A minibinder against 3-dehydroquinate dehydratase

The surface we are looking at belongs to 3-dehydroquinate dehydratase. The binder covered a largely hydrophobic patch where a helix runs beside a strand and a loop, laying its own sheet of strands across them. All the structures and binding effects I describe were computed, and none was measured.

Here is the target: MNKSIFILNGPNLNLLGQREPEIYGYDTLDMIRERCAARANALGETIEFRQSNHEGALVESVHEARDVASGIIINPAGYTFTSVALMDALKMFNGPKIELHISNVHKREPVYHKSLMSAVVTGLVVGFGAYGYEMAVDAMHYLCDEEA

And here is the starting binder, 92 residues long: MSRRRDEKKVELISEDGSAKIIATFRLLRDEDGDLYVLIFGRPANQKRPQIMAAVKYDEEEDELYLNLHAPEGLKVDEEQLEKAVREFLEEQ

In silico complex, binder last:
Amino acid sequence: MNKSIFILNGPNLNLLGQREPEIYGYDTLDMIRERCAARANALGETIEFRQSNHEGALVESVHEARDVASGIIINPAGYTFTSVALMDALKMFNGPKIELHISNVHKREPVYHKSLMSAVVTGLVVGFGAYGYEMAVDAMHYLCDEEA
Amino acid sequence: MSRRRDEKKVELISEDGSAKIIATFRLLRDEDGDLYVLIFGRPANQKRPQIMAAVKYDEEEDELYLNLHAPEGLKVDEEQLEKAVREFLEEQ
């Protein structure tokens, strides 16, 4: 009831809209946050939206989520393939978890085949651009709704 | 009671045949009109979904882009799932 959906964003995502827009689009992370908040509010949910370039900060956010979050949506960015620490933290969170990536530009090695996170999450939203965040909010609402 | 037109439940069988999975499909449409399907998989003996997947339907190429990850014992054959998703889309 008073728990929020945690939306966690890894390194460099604070530069969305500036880097490689032909791959990642023109939406800034602030625009994405606002759309997520609006989508969540329409569903009767609240969000906690964070970004960090620091592995430890992301790990600590996942620890905090154990007490105050209904579920975690996470775009681990560059930590996807390297952070055992983040994967272990996510494993200890007992609620629904969705791994999110804006792009899947190199289909030769789809993210879910190489991601450390994929083994511990409920589902993946990969390659749907910035809209993937709103999809993840919808999905998280459904996963958290006991009477769905 | 009537269910929403953008949602449907179907029964699927796990790849190893040992589990019945109740899959719920939800249709989403973005601002550009592109179609997506959220898929929530619940083992029949559980109250809550244990699996989530997202699919984009490319109308021009008539292709589904599916990324499925599921726990052992709950994996569903992709051909079975794709057929069910296509039937859902045809009903829309």
């Amino acid at each position: 009831m008073n728990k929020s959906i945690f939306i966690l964003n890894g390194p460099n995502l604070n530069l969305l809209g500036q880097r490689e827009p032909e791959i990642y689009g023109y939406d800034t992370l602030d625009m994405i946050r606002e759309r997520c908040a609006a989508r969540a509010n329409a569903l009767g949910e609240t969000i906690e939206f964070r970004q960090s370039n620091h592995e430890g900060a992301l790990v600590e956010s996942v620890h905090e989520a154990r007490d105050v979050a209904s579920g975690i949506i996470i775009n681990p960015a560059g930590y996807t393939f390297t952070s055992v620490a983040l994967m272990d933290a996510l494993k200890m969170f007992n609620g629904p978890k969705i791994e999110l990536h804006i792009s899947n530009v190199h289909k030769r090695e789809p993210v879910y085949h190489k991601s450390l996170m994929s083994a511990v999450v409920t589902g993946l939203v990969v390659g749907f651009g910035a809209y993937g965040y709103e999809m993840a909010v919808d999905a998280m609402h459904y996963l958290c709704d006991e009477e769905a | 009671m009537s269910r929403r037109r953008d949602e449907k439940k179907v029964e699927l069988i796990s790849e190893d045949g040992s589990a019945k999975i109740i899959a719920t499909f939800r249709l989403l449409r973005d601002e550009d009109g592109d179609l997506y399907v959220l898929i929530f998989g619940r083992p029949a003996n559980q109250k809550r979904p244990q699996i989530m997947a997202a699919v984009k339907y490319d109308e021009e190429e008539d292709e589904l882009y599916l990324n499925l990850h599921a726990p052992e014992g709950l994996k569903v054959d992709e051909e079975q799932l794709e057929k069910a998703v296509r039937e859902f889309l045809e009903e829309q």

At the outset, the binder's Thr24, Leu28, Tyr36, Leu38 and Phe40 lined the target helix from Tyr131 to Leu143. Its Met52 reached between that helix and the target's strands, while its Ala54 and Lys56 met the target's Phe128. Each mutant was made from, and compared with, the best design so far, which I call the baseline.

1. First came D30M with R48D, and the predicted verdict was a greatly impaired binder. Asp30, on binder strand 2, had rested against the target's Tyr131, and Arg48, in a loop, against its Glu146. The mutant could not be placed reliably. An aspartate near that glutamate might be repelled, but the two changes were not separated.

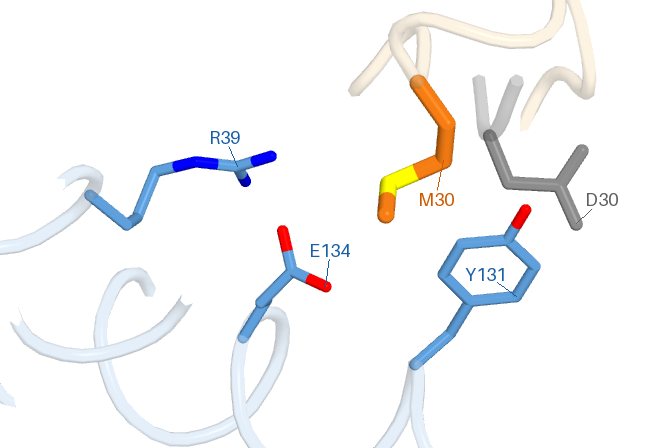
D30M near the target's Arg39, Tyr131 and Glu134, with the old side chain gray, the new one orange and target residues blue. These views use one predicted model apiece and draw its polar contacts as dashes; the text follows the consensus of the predictions, so the two can differ.

2. If F40W were made, binding would probably be severely compromised. Phe40, on binder strand 3, had nestled against the target's Ala139, Tyr142 and Leu143. With tryptophan, no dependable complex emerged, which suggests that this spot on the helix had little room for a double ring.

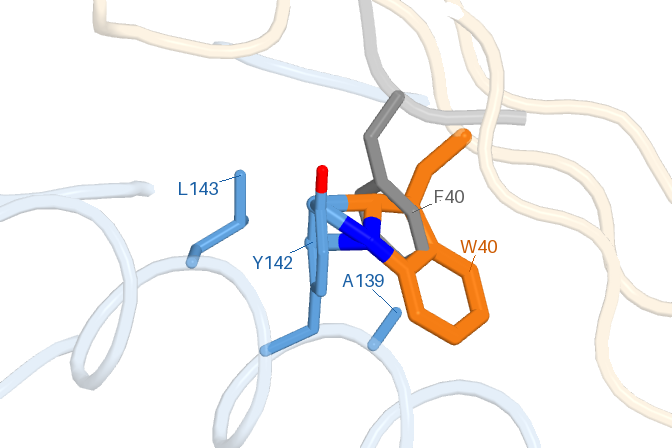
F40W beside the target's Ala139, Tyr142 and Leu143.

3. P49N with H69Y rendered the binder far less potent in the prediction. Pro49, in a binder loop, had touched the target's Leu143, and His69, on strand 5, had hydrogen-bonded to the backbone of the target's Ser118. The mutant's position was uncertain. Either a polar amide beside leucine or a bulkier ring against that backbone could have been responsible.

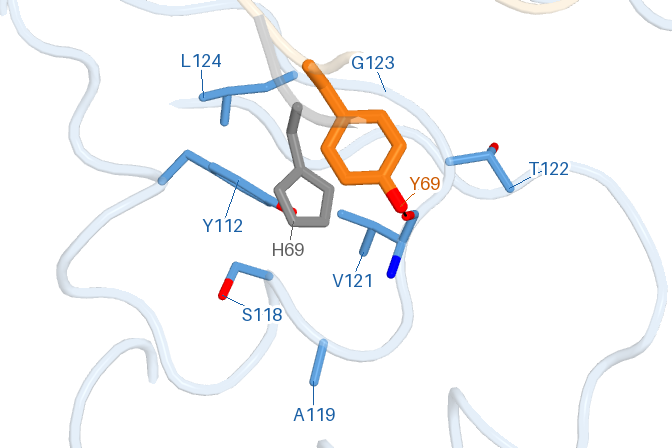
H69Y near the target's Ser118, Thr122 and Leu124.

4. For the mutant combining R48K, P49M and M52F, predicted affinity declined steeply. The two binder loop residues had touched the target's Glu146 and Leu143. Met52, on strand 4, had fitted among the target's Ile98, Gly123, Ala139 and Leu143. No credible arrangement remained. A rigid ring may fit poorly where flexible methionine sat, though any of the three changes could have contributed.

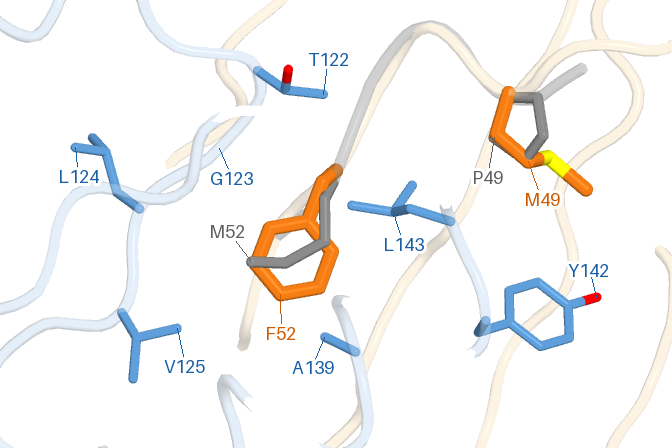
M52F and P49M with the target's Gly123, Ala139, Tyr142 and Leu143.

5. Next, D30F with L38W, and the computed consequence for complex formation: a large loss. The binder's Asp30 had met the target's Tyr131, while Leu38, on strand 3, had lain against the target's Met135, Asp138 and Ala139. The new contacts could not be trusted. Tryptophan may have pushed the sheet off the helix, but its effect was not isolated.

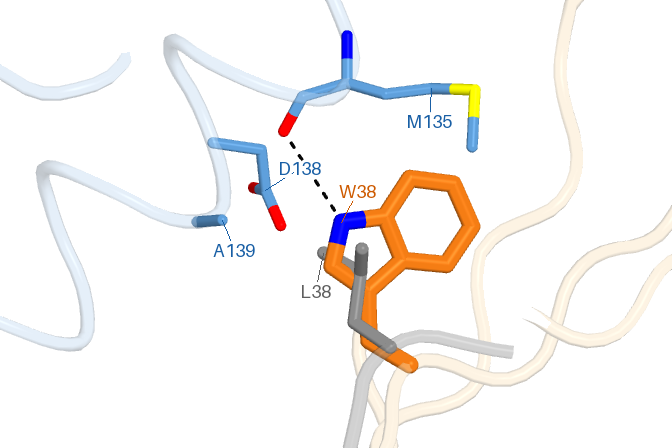
L38W facing the target's Met135, Asp138 and Ala139.

6. The outcome of Y36F with A54I was no real change in predicted binding. On binder strand 3, the ring without its hydroxyl kept the target's Tyr131 and Met135 but exchanged Phe128 for Asp138. On strand 4, the larger Ile54 reached the target's Val125 and Met135 as well as Phe128. The binder shifted: among other rearrangements, its Arg26 gained a salt bridge to the target's Glu146, while its Thr24 and Leu28 left the target's Tyr142 and Met135. Gains and losses apparently balanced, and the starting design remained the baseline.

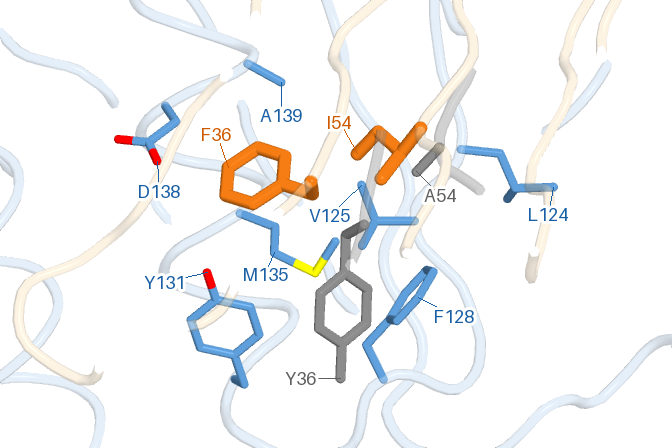
Y36F and A54I with the target's Val125, Phe128, Tyr131, Met135 and Asp138.

7. For H69Y alone, the modelled verdict was a severely impaired binder. Tyrosine gave up the histidine's hydrogen bond to the target's Ser118 and leaned on Leu124 instead. The binder's Met52 lost its backbone hydrogen bond with the target's Thr122 and its contact with Gly123, and the binder's Leu38 parted from the target's Asp138. I infer that the bigger ring disturbed how the neighbouring strands sat.

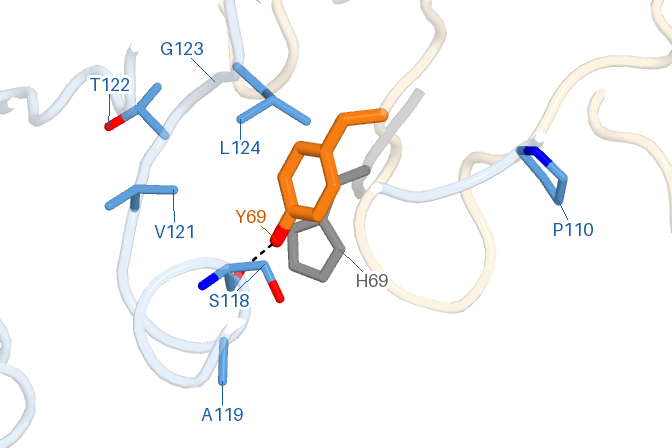
H69Y among the target's Ser118, Thr122, Gly123 and Leu124.

8. If R48V were made, binding would be expected to suffer greatly. In its loop, the binder's Arg48 had lain against the target's Glu146, and the valine mutant found no convincing position. A long, positive side chain may suit this acidic end of the helix, although that modest contact hardly explains so large an effect.

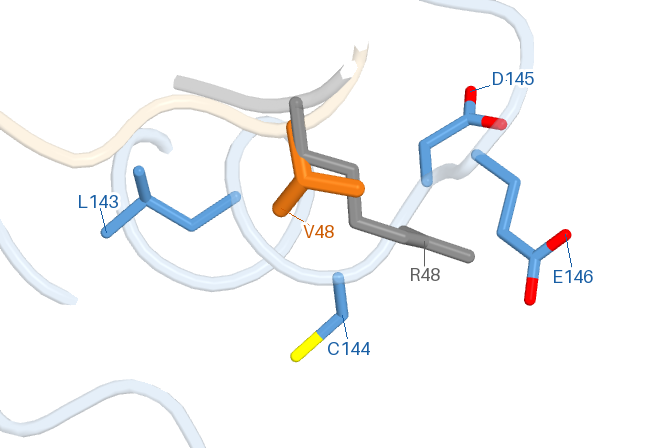
R48V, overlaid on the earlier design's pose, near the target's Leu143, Asp145 and Glu146.

9. Together, F40Y, R48T and K56F rendered the modelled binder much less potent. The binder's Phe40 and Arg48 had met the end of the target helix, and Lys56, on strand 4, had lain against the target's Phe128. The complex was too uncertain to read. A hydroxyl in a greasy site or the loss of arginine might have hurt, so we cannot judge K56F itself.

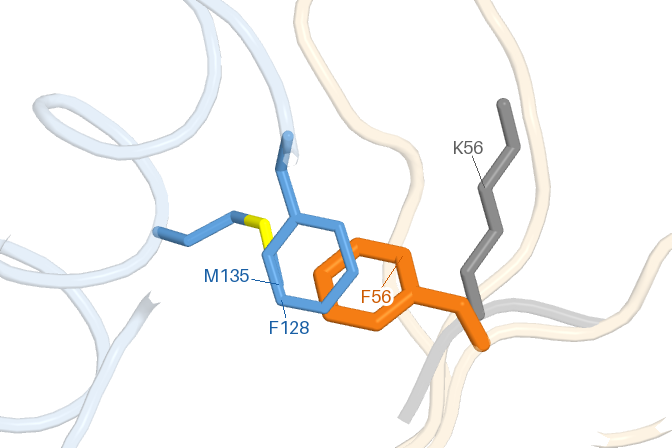
K56F, overlaid on the earlier design's pose, beside the target's Phe128 and Met135.

10. For the M52E mutant, computed affinity fell sharply. The binder's methionine had occupied the nonpolar recess formed by the target's Ile98, Gly123, Ala139 and Leu143, and glutamate yielded no reliable complex. Burying a charge without a partner is costly, which is the likely explanation.

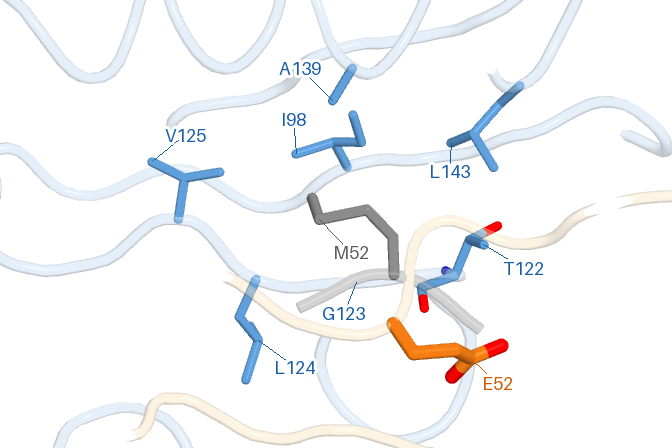
M52E, overlaid on the earlier design's pose, among the target's Ile98, Gly123, Ala139 and Leu143.

11. Then M52H, and its predicted consequence for complex formation: a heavy loss. The binder could not be positioned with any assurance. Histidine is usually uncharged, but it is polar and rigid, so the recess by the target's Ile98 seemed to favor a side chain both greasy and pliable.

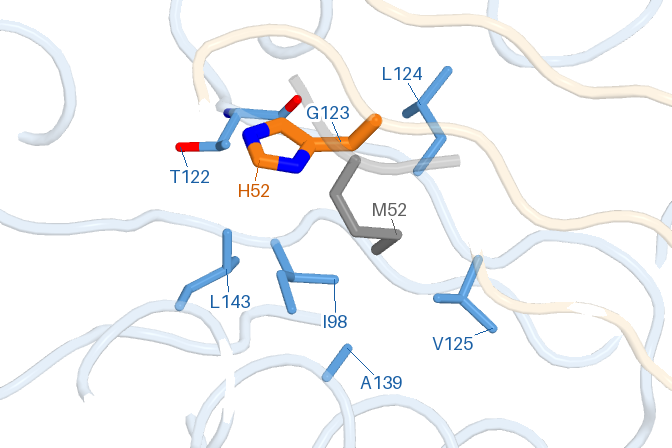
M52H, overlaid on the earlier design's pose, with the target's Ile98, Gly123, Ala139 and Leu143.

12. The outcome of L28M with N67L was a large loss of predicted binding. Leu28, on binder strand 2, had pressed on the target's Met135, whereas Asn67, on strand 5, had only grazed the target's Tyr112 and Val126. With no trustworthy structure for the mutant, the contacts did not reveal which change mattered.

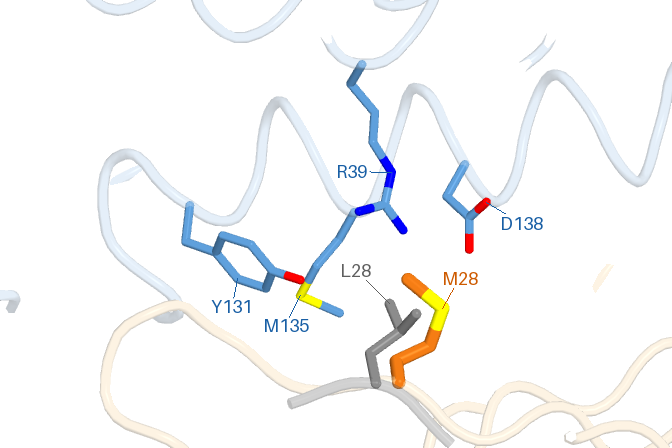
L28M near the target's Tyr131, Met135 and Asp138.

13. For H69T, the computed verdict was an improved binder. Threonine, on binder strand 5, preserved the hydrogen bond to the backbone of the target's Ser118 and settled against Gly123 and Leu124. A small hydroxyl-bearing side chain probably fitted this stretch more closely than histidine or tyrosine could. This mutant became the baseline.

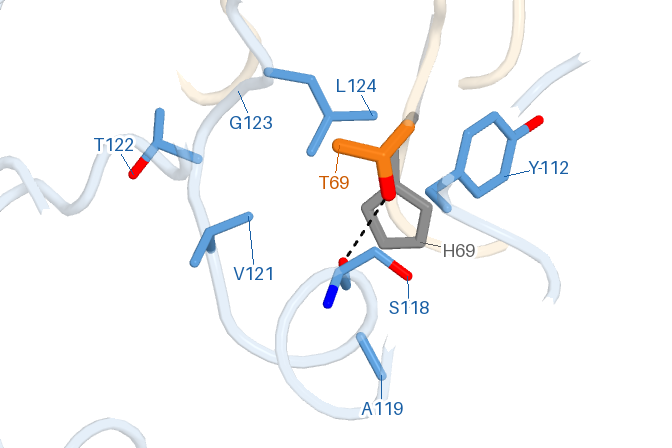
H69T beside the target's Ser118, Gly123 and Leu124.

14. If P49V and T69S were added, binding would be expected to improve. In the binder loop, Val49 kept the target's Leu143 and also reached Glu146. Ser69 stayed against the target's Gly123, but its hydrogen bond moved from the backbone of Ser118 to that of Leu124. The binder's Asn67 gained the target's Leu124 and Val125, and its Leu38 regained Met135, while its Met52 lost the backbone bond to Thr122. The sheet may have seated more snugly, though neither change can take sole credit. Both were carried forward.

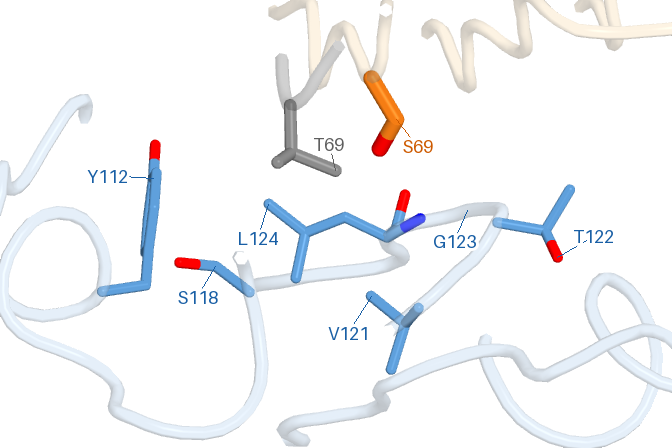
T69S with the target's Ser118, Gly123 and Leu124.

15. T24V, E31R and E59A together rendered the binder more potent in the prediction. On strand 2, Val24 stayed against the target's Tyr142 without threonine's hydrogen bond. In the binder's loops, Arg31 touched the target's Arg35 despite their like charges, where glutamate had made no lasting contact, and position 59 still made none. The binder's Arg26 traded a salt bridge with the target's Asp138 for contact with Tyr142. Better packing around that ring is one possible reason, but no change was tested alone. All three entered the baseline.

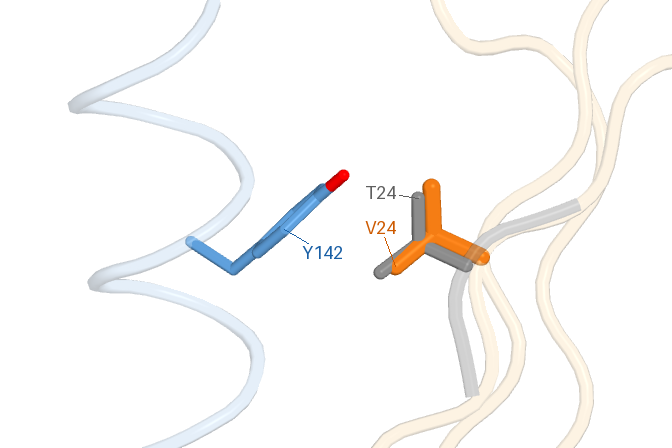
T24V against the target's Tyr142.

16. For the E61K mutant, predicted affinity held steady. Neither glutamate nor lysine in this binder loop made sustained contact with the target, which probably explains why reversing the charge mattered so little. The change was not kept.

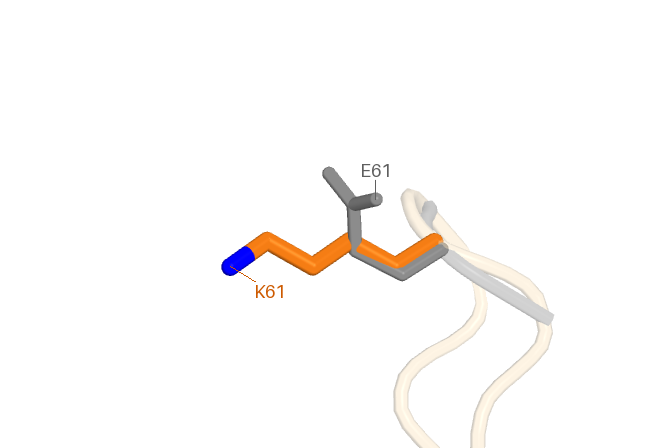
E61K, with no target residue close enough to be drawn.

17. Now D30Y, L38A and Y65R, and their modelled consequence for complex formation: a large loss. The binder's Asp30 and Leu38 had lain along the target helix, while Tyr65, on strand 5, had brushed the target's His106 and Phe128. No clear binding arrangement emerged. Alanine may have left a hollow over the target's Met135 and Ala139, but the other changes could also have hurt.

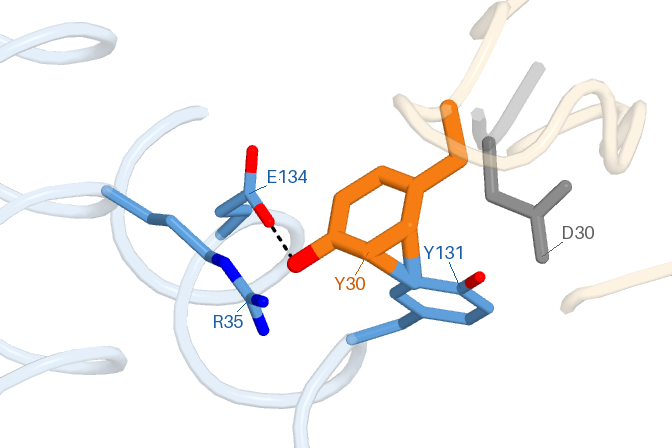
D30Y near the target's Arg35, Tyr131 and Glu134.

18. The outcome of A54G was a loss of predicted binding. Ala54, on binder strand 4, had lightly touched the target's Leu124, Val125, Phe128 and Met135, and glycine grazed only the latter two. The binder's Asn67 also moved from the target's Leu124 and Val125 to Phe128. The methyl group may have filled a small gap or steadied the strand, and the baseline kept it.

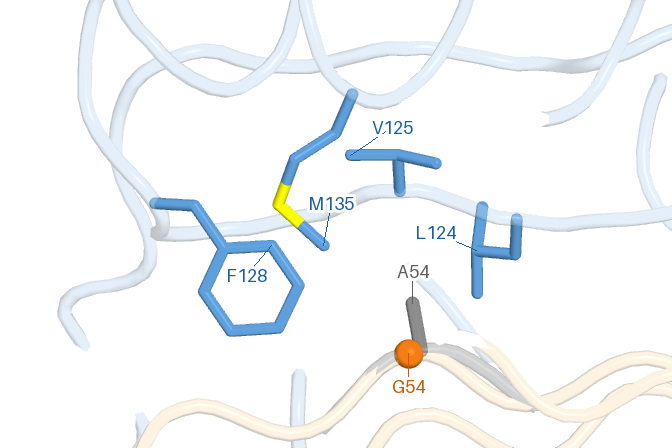
A54G with the target's Leu124, Val125, Phe128 and Met135.

The best design overall was mutant 15, predicted to bind far better than the start. It carried T24V, E31R, P49V, E59A and H69S, the last reached by way of threonine.

Here is its sequence: MSRRRDEKKVELISEDGSAKIIAVFRLLRDRDGDLYVLIFGRPANQKRVQIMAAVKYDAEEDELYLNLSAPEGLKVDEEQLEKAVREFLEEQ

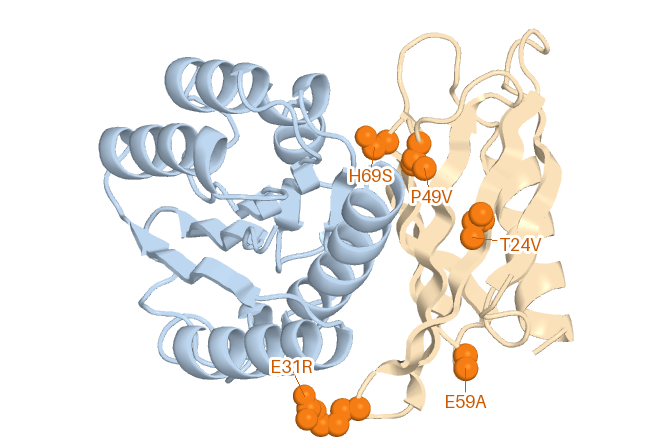
The whole final complex, with the target pale blue, the binder pale orange and the side chains that differ from the start as orange spheres.

So what does this target want? The predictions favored a closely fitted, mostly hydrophobic sheet over its helix. The binder's Leu28, Tyr36 and Leu38 surrounded the target's Met135, its Phe40 covered Ala139, Tyr142 and Leu143, and its flexible Met52 reached Ile98. At the rim, the binder's Val24 and Arg26 met the target's Tyr142, its Val49 met Leu143, and its Lys56 met Phe128. Along the target's strand, the predictions favored compact polar residues: serine or threonine at binder position 69, beside an Asn67 that hydrogen-bonded to the backbone of the target's Val126.

They also favored keeping the binder's Arg48, although it was not among the final design's steady contacts. They disfavored tryptophan at binder position 40, charged or polar residues at 52, tyrosine at 69 and glycine at 54. Resizing the binder's Leu38 or making its Asp30 hydrophobic also looked unfavorable, but those changes were only ever seen alongside others.